# Editing a minibinder against asparaginase

The starting design is an 83-residue minibinder that sits against its target, asparaginase, using three strands, a helix and a loop. All structures and binding effects described here come from computation, with nothing measured at the bench.

Target sequence: MPVPRGGRRSARGSGGPTLQAESQSEATSVKITVICTGGTIDKDYSCDLGGYNFEVGEPAVKRVLDRLRSVNFQYEVHSVVRKDSLDMTPEDRQAIAQACRECVDDRILVTHGTDTMLETAAVLSAIGGKTIVMTGAMRPEKFADSDAQFNFGLAVGALNVLPPGVYVAMSGRVYPWNRCRKDRRTEMFVESQG

Starting binder: MEKYTLYIDGPIDKEEVKKELEEVIKEAGLDKPDPEDPKYFVDIKAASSDKGDKVRLKLFVEGNDEEVKKLKERLEKVKEKYQ

Modelled complex:
Amino acid sequence: MPVPRGGRRSARGSGGPTLQAESQSEATSVKITVICTGGTIDKDYSCDLGGYNFEVGEPAVKRVLDRLRSVNFQYEVHSVVRKDSLDMTPEDRQAIAQACRECVDDRILVTHGTDTMLETAAVLSAIGGKTIVMTGAMRPEKFADSDAQFNFGLAVGALNVLPPGVYVAMSGRVYPWNRCRKDRRTEMFVESQG
Amino acid sequence: MEKYTLYIDGPIDKEEVKKELEEVIKEAGLDKPDPEDPKYFVDIKAASSDKGDKVRLKLFVEGNDEEVKKLKERLEKVKEKYQ
């Protein structure tokens, strides 16, 4: 079901059309588009593959959002790519960028595998006028102690306050995409001198 | 619970590397994870890209420090063989 354009007006204050719903509510609504691309956050254990493999499944963000009883924002979820980020091609990254460009909303959350997240971030950096926050998880969302829900909340918070640009919300921090790196020794995102 | 991630890059046979890592995991008794009781999980991904072949192992495991240290040492020996 499409999200009403009234949420668009509320999020950006533009003069877009409003629904016949409460105009006060629509004027103050924030809308976030979630672009899902796979990665560990979305992995599920496949009992048919004989052992150690988690496979990328349905977007975990849908489960995260379904668990929230009450949020004061509207959202749409679009699954664009379902891959471990090690399998992503330049064409995949261009498809993600195109999905971001086509979004009516200026606030975009991208869920992505951590291994090549910054490669995609670089492609997204050419997009103007949008606040794009990338996140993922080090453990699948289906694990009870996953960092997925925490990272999602961090990313939503960042979308509420950051100016247009591309950012990474990981490891308890929010970085501009070009001011961080994934430290292969610690498996954390850390500040880089760029 | 201990987190460990290992990357093996460069001119490698990614399927041979993946198989060697799987043998270490199997010998450690970590080859049949229970997704409903997540005391451990292992994800070994062999991939090809325009930058070459690579293998990544992700491991989360409960265990005493000495057992985990020995497991990490065995996994690092596989990396050293291919580096």
């Amino acid at each position: 079901m499409p999200v009403p354009r009234g949420g668009r007006r509320s999020a950006r204050g533009s003069g877009g059309p409003t629904l016949q719903a409460e105009s006060q509510s629509e004027a103050t609504s924030v809308k976030i588009t979630v672009i899902c691309t796979g990665g560990t956050i979305d992995k599920d254990y496949s009992c048919d593959l004989g052992g150690y493999n988690f496979e990328v499944g349905e977007p975990a963000v849908k489960r995260v959002l379904d668990r929230l009883r009450s949020v004061n924002f509207q959202y749409e979820v679009h699954s664009v790519v379902r891959k471990d980020s090690l399998d992503m091609t330049p064409e995949d990254r261009q498809a993600i960028a195109q999905a971001c460009r086509e979004c009516v909303d200026d606030r975009i959350l991208v869920t992505h595998g951590t291994d090549t997240m910054l490669e995609t971030a670089a492609v997204l950096s050419a997009i103007g006028g949008k606040t794009i926050v990338m996140t993922g998880a080090m453990r699948p969302e289906k694990f009870a102690d996953s960092d997925a829900q925490f990272n999602f909340g961090l990313a939503v918070g960042a979308l509420n306050v950051l100016p247009p640009g591309v950012y990474v919300a990981m490891s308890g921090r929010v970085y501009p995409w070009n001011r961080c790196r994934k430290d292969r020794r610690t498996e954390m995102f850390v500040e880089s001198q760029g | 619970m201990e987190k460990y991630t290992l990357y093996i890059d460069g001119p490698i046979d990614k399927e041979e590397v993946k198989k060697e890592l799987e043998e270490v995991i199997k010998e450690a008794g970590l080859d049949k994870p229970d997704p409903e009781d997540p005391k451990y999980f292992v994800d070994i991904k062999a991939a090809s890209s325009d930058k070459g072949d690579k293998v990544r192992l992700k491991l989360f495991v409960e265990g005493n420090d000495e057992e985990v240290k020995k497991l990490k040492e065995r996994l690092e020996k596989v990396k050293e063989k291919y580096q």

The binder's first helix and the loop after it gather around the target's Tyr52. Nearby, the binder's Phe41 and Phe60 cover a largely hydrophobic target patch made of Phe54, Met138, Arg139, Pro140 and Phe143. The second and third strands meet the target's Leu86, where the binder's Arg56 also forms salt bridges with the target's Asp84 and Asp115. Each design below makes one edit to the template, meaning the best binder so far.

1. Is it fair to say that Lys26→Glu outperforms the starting design? No, predicted binding is on par. This position on the binder's first helix only grazes the target's Tyr52 with either side chain, which may be why reversing its charge matters so little. The binder's Ile44 picks up a contact with that tyrosine, but the template stays as it is.

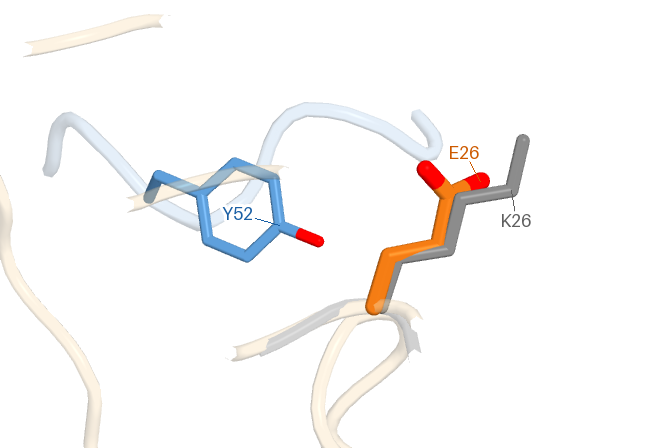
Lys26→Glu beside the target's Tyr52, with the old side chain in gray, the new one in orange and the target in blue. These views use one predicted model apiece and draw its polar contacts as dashes; the discussion ignores those that don't recur across predictions.

2. Would one expect Phe60→Trp to bind less well than the template? No, comparable binding is expected. On the third strand, either ring rests against the target's Met138 and Arg139. The larger indole finds no additional partner, so its extra surface seems to go unused, and the binder keeps Phe60.

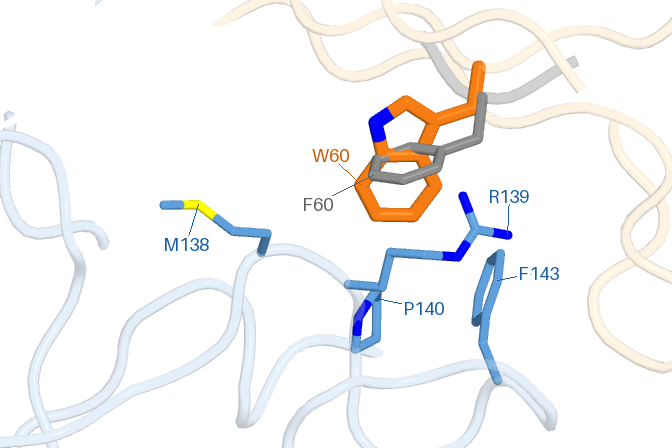
Phe60→Trp with the target's Met138, Arg139, Pro140 and Phe143.

3. Does Lys18→Arg improve binding? No, the prediction is roughly neutral. The edit preserves a positive charge on the first helix, where neither side chain holds a lasting contact with the target. A backbone hydrogen bond appears elsewhere, between the binder's Pro35 and the target's Ala144, without evident benefit. The edit is dropped.

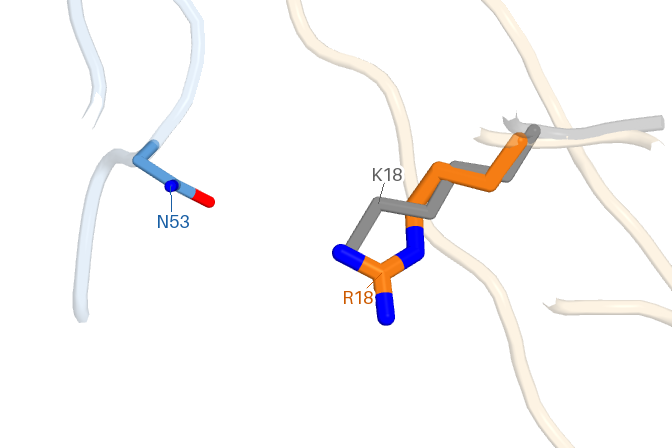
Lys18→Arg shown with the target's Asn53.

4. Is Phe41→Tyr expected to raise or lower affinity? It is expected to do neither. Like phenylalanine, tyrosine at this second-strand position lies against the target's Phe54, Pro140 and Phe143. The patch appears to accept the added hydroxyl without rewarding it, and the template retains Phe41.

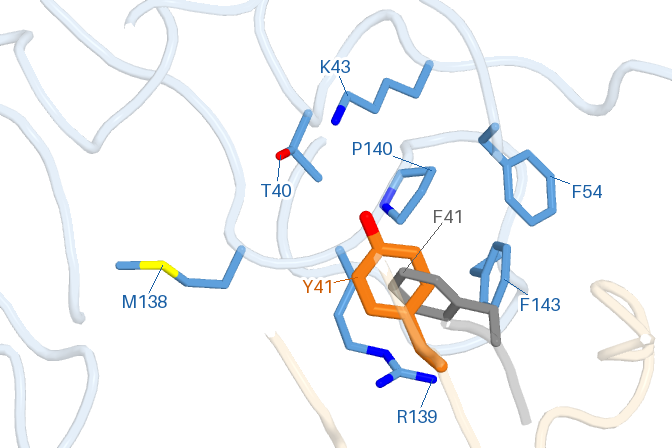
Phe41→Tyr among target residues including Phe54, Pro140 and Phe143.

5. What is the predicted consequence of Lys45→Val for target engagement? Probably stronger engagement. The second-strand lysine lies against the target's Asp84 and Leu86 and forms a salt bridge with its Asp87. Valine gives up the bridge but keeps the packing. Its branched, hydrophobic side chain favors strands and plausibly suits the neighboring leucine better. Elsewhere, the binder's Pro33 reaches the target's Phe143, while the first strand loses contacts with the target's Asp115, Arg184 and Glu187. This design becomes the template.

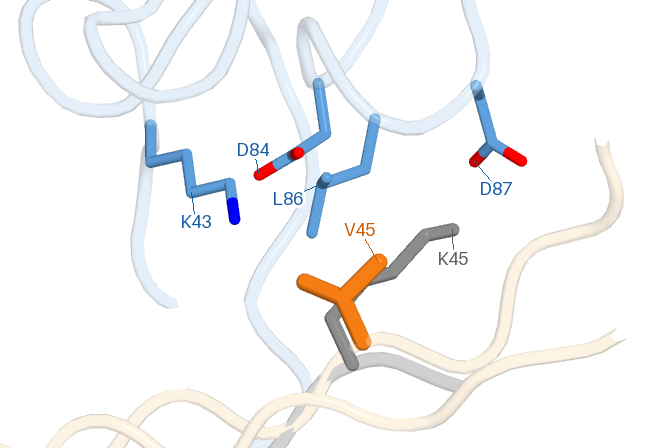
Lys45→Val with the target's Lys43, Asp84, Leu86 and Asp87.

6. Can Glu22→Met be said to outperform the new template? No, the two are predicted to perform alike. In this template the glutamate, on the first helix, has no stable target partner, whereas methionine leans on the target's Tyr52. The binder's Phe60 meanwhile loses touch with the target's Arg139, and the edit is not kept.

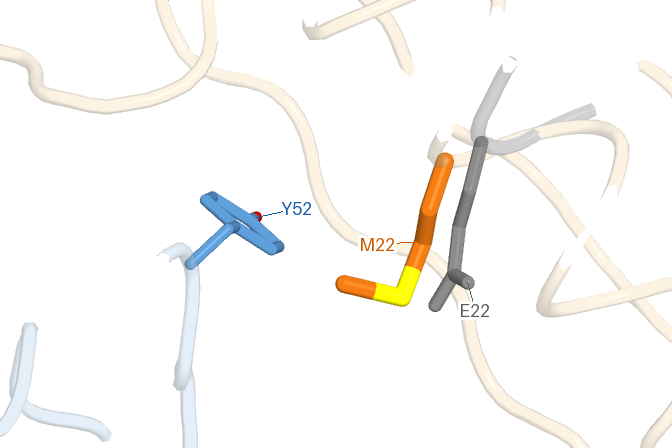
Glu22→Met beside the target's Tyr52.

7. Should we anticipate weaker binding from Ile25→Val? No, similar binding is anticipated. In the current pose, neither side chain at this first-helix position stays in contact with the target. Valine is one carbon smaller but still branched and hydrophobic, which seems to be enough here. The template keeps Ile25.

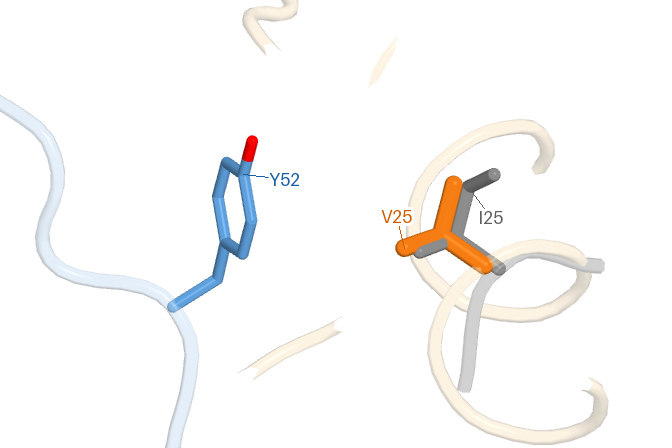
Ile25→Val shown with the target's Tyr52.

8. Does Tyr7→Phe help the binder hold its target? No, the computed effect is about neutral. The first-strand tyrosine has already lost its hydrogen bond to the target's Asp115 in this template, and either ring rests on the target's Arg184. Removing the hydroxyl therefore seems to cost little, and the template is unchanged.

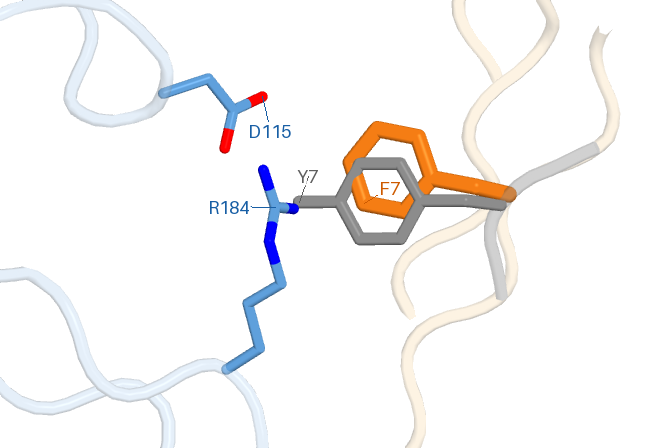
Tyr7→Phe with the target's Asp115 and Arg184.

9. Is Ala47→Arg likely to enhance affinity or reduce it? It is expected to reduce it. The second-strand alanine sits against the target's Leu86 and Asp87. Arginine keeps both contacts and adds a hydrogen bond to that leucine's backbone, so the local contacts do not explain the decline. A long, flexible side chain may be costly to accommodate here. The edit is set aside.

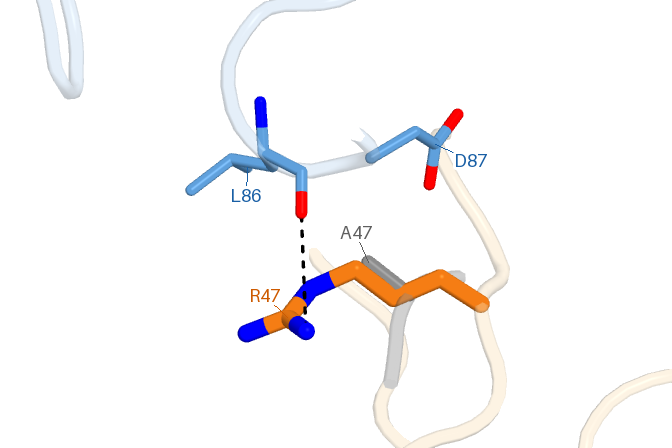
Ala47→Arg beside the target's Leu86 and Asp87.

10. What does Phe41→Gln do to predicted engagement? Probably nothing overall. Glutamine still touches the target's Phe54 but lets go of its Pro140 and Phe143, and the binder's loop loses contacts in the same area. The binder's Thr5 and Tyr7, however, regain the target's Glu187 and Asp115, respectively, which may compensate. The template keeps Phe41, though the ring looks dispensable in this pose.

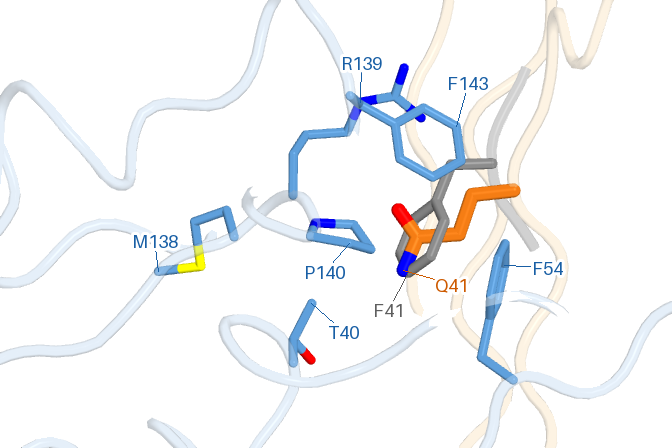
Phe41→Gln among target residues including Phe54, Pro140 and Phe143.

11. Is it fair to say that Pro35→Lys outperforms the template? Yes, and by a large predicted margin. The loop proline rests on the target's Phe143 and shares a backbone hydrogen bond with its Ala144, while lysine merely brushes the target's Tyr45 and Cys47. The whole pose shifts, however. The backbone of the binder's Met1 now hydrogen-bonds to the target's Arg139 and Asp145, and the binder's Lys3 to the backbone of the target's Met138. Removing a rigid proline may let the loop release the target's Phe143 and the binder settle differently. This design becomes the template.

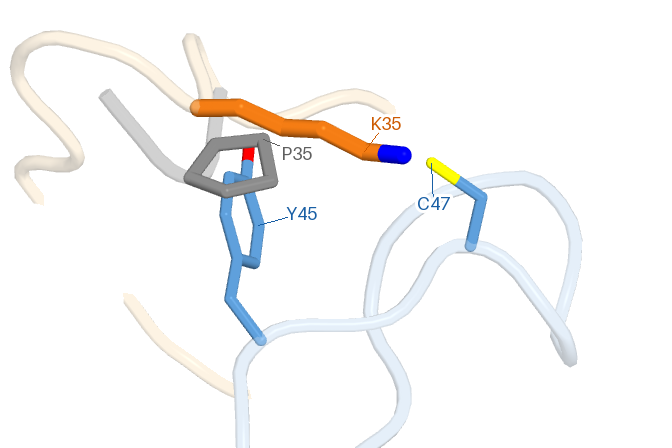
Pro35→Lys near the target's Tyr45 and Cys47, with the old binder laid onto the new pose.

12. Would one expect Asp31→Glu to bind less well than this template? Yes, far weaker binding is expected. The loop aspartate nestles against the target's Tyr52, and their backbones share a hydrogen bond. Glutamate has the same charge but only skims the target's Tyr45 and Tyr52. The pose shifts, and the binder's Met1 and Lys3 lose their new hydrogen bonds. One extra methylene apparently upsets the loop's fit, so the template keeps Asp31.

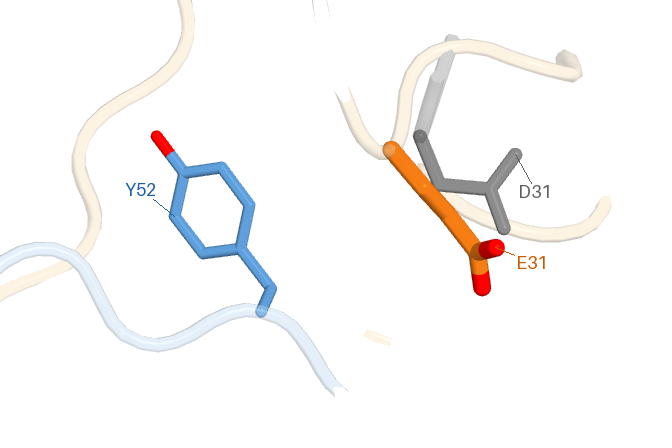
Asp31→Glu near the target's Tyr52, with the old binder laid onto the new pose.

13. Does Val42→Met improve binding? No, it is modelled as roughly neutral. On the second strand, methionine preserves valine's packing against the target's Tyr52 but loses the backbone hydrogen bond to it. The binder's Glu22 and Pro33 also shed contacts. Why these losses cost so little is unclear, and the edit is not carried forward.

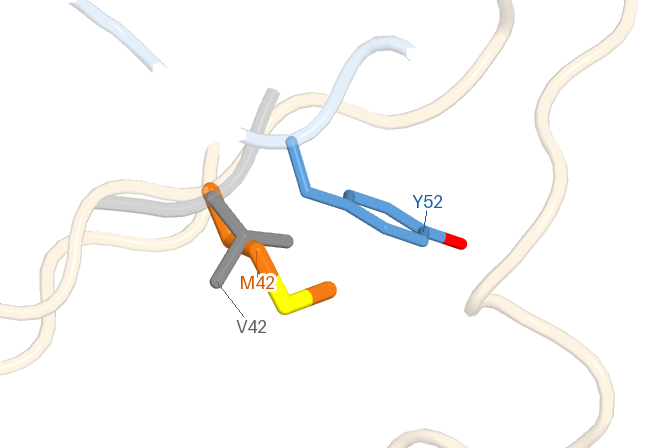
Val42→Met beside the target's Tyr52.

14. Should Met1→Ala strengthen or weaken affinity? It is expected to weaken it. At the binder's N-terminus, methionine lies on the target's Phe143 while its backbone bonds to the target's Arg139 and Asp145. Alanine sustains none of this, and the binder's Lys3 loses its bond to the target's Met138. The long side chain probably holds the terminus where those bonds can form. The template retains Met1.

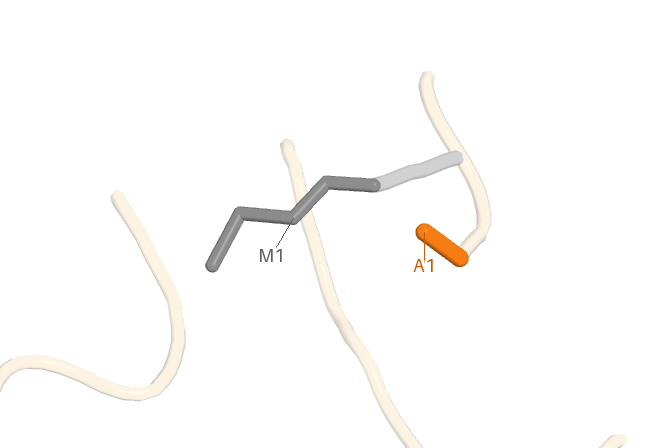
Met1→Ala with the old binder laid onto the new pose and no target residue close enough to draw.

15. How is Ala46→Leu predicted to affect engagement? It probably weakens it. Both side chains at this second-strand position make only glancing contact with the target's Asp87, so the contacts offer no explanation. The extra bulk might disturb the binder's own packing, but that is a guess. The template keeps Ala46.

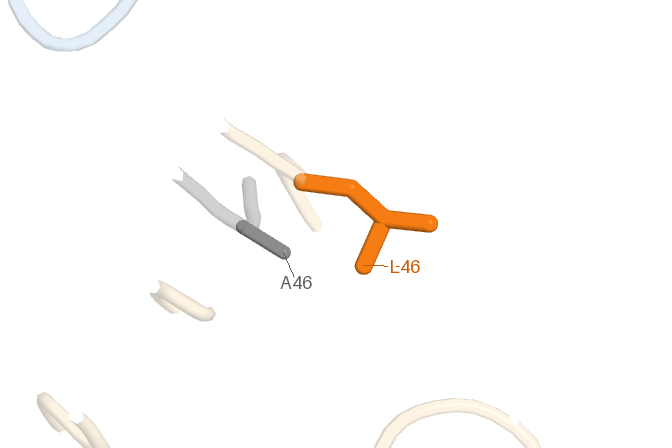
Ala46→Leu, with no target residue close enough to draw.

16. Can Asp31→Ala be said to beat the template? No, it is predicted to fall far short. Alanine loses the backbone hydrogen bond to the target's Tyr52 and hardly meets that residue at all. As with glutamate, the pose shifts and the binder's Met1 and Lys3 lose their hydrogen bonds. Since a longer acid and a small neutral residue fare alike, aspartate's particular geometry probably shapes this loop. It stays in the template.

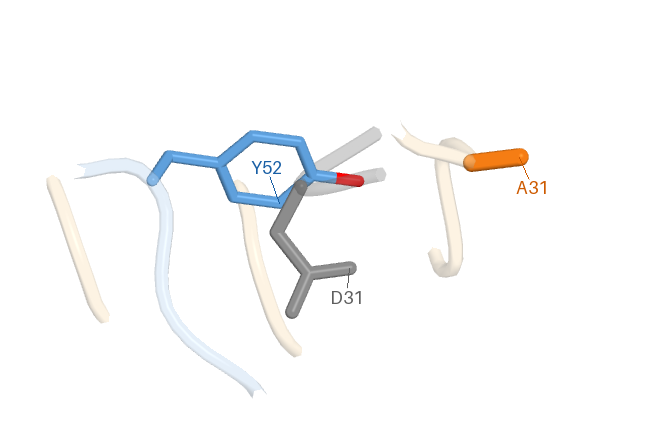
Asp31→Ala near the target's Tyr52, with the old binder laid onto the new pose.

17. Should we anticipate weaker binding from Ile25→Asn? Yes, much weaker binding is anticipated. In the current template, this helix isoleucine rests against the target's Tyr52. With asparagine the binder cannot be placed reliably, so its contacts are unknown. Given that valine is tolerated in an earlier template, the position likely needs a hydrophobic side chain, whether for the interface or the fold. The edit is discarded.

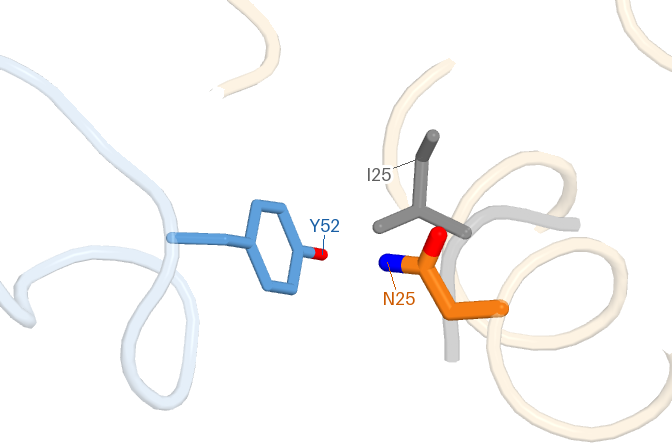
Ile25→Asn near the target's Tyr52, with the variant laid onto the template's pose.

18. Does Ala47→Gly improve binding? Yes, according to the prediction. Glycine gives up most of alanine's packing on the target's Leu86, but the binder's neighboring Ser48 gains a backbone-to-backbone hydrogen bond with that leucine. The backbone of the binder's Asp50 also bonds to the target's Glu119, although this brings two acids close together. Removing the side chain may let the strand approach more closely, which fits the decline seen with arginine. This design becomes the template.

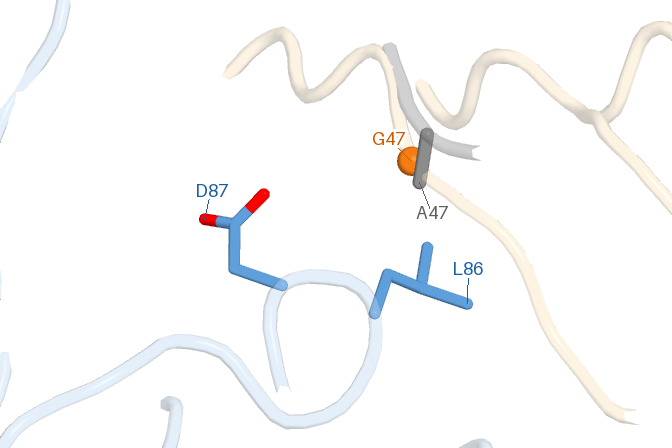
Ala47→Gly beside the target's Leu86 and Asp87.

The best design overall is Pro35→Lys/Lys45→Val/Ala47→Gly. It is predicted to bind far better than the starting design, and its interface is modelled with confidence.

Final binder: MEKYTLYIDGPIDKEEVKKELEEVIKEAGLDKPDKEDPKYFVDIVAGSSDKGDKVRLKLFVEGNDEEVKKLKERLEKVKEKYQ

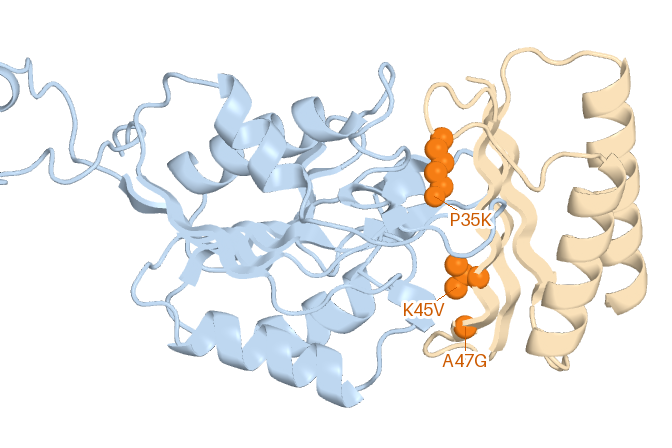
The whole final complex, with the target in pale blue, the binder in pale orange and the side chains that differ from the start as orange spheres.

So what does this target want from a binder? The predictions favor a close fit around the target's Tyr52, with aspartate at binder position 31 and a hydrophobic residue at 25. They favor methionine over alanine at position 1, where the binder's backbone meets the target's Arg139 and Asp145, and lysine over proline at 35, apparently for the pose it allows. Along the target's Leu86 they favor compact binder residues: valine at 45, alanine at 46 and glycine at 47.

Polar contacts complete the modelled interface. The binder's Lys3, Asp9 and Asp43 pair with the target's Glu187, Arg184 and Lys43, respectively, and the binder's Arg56 with the target's Asp84 and Asp115, though no edit tests these bridges. The binder's Phe41 and Phe60 cover the patch around the target's Phe143, where larger rings bring no predicted gain in the starting template.

The predictions argue against replacing the binder's Asp31, even with glutamate, making position 25 polar, trimming its Met1, or adding bulk at 46 or 47. They also favor judging an edit by how the whole binder sits, since each retained edit gives up a contact of its own while new ones form elsewhere.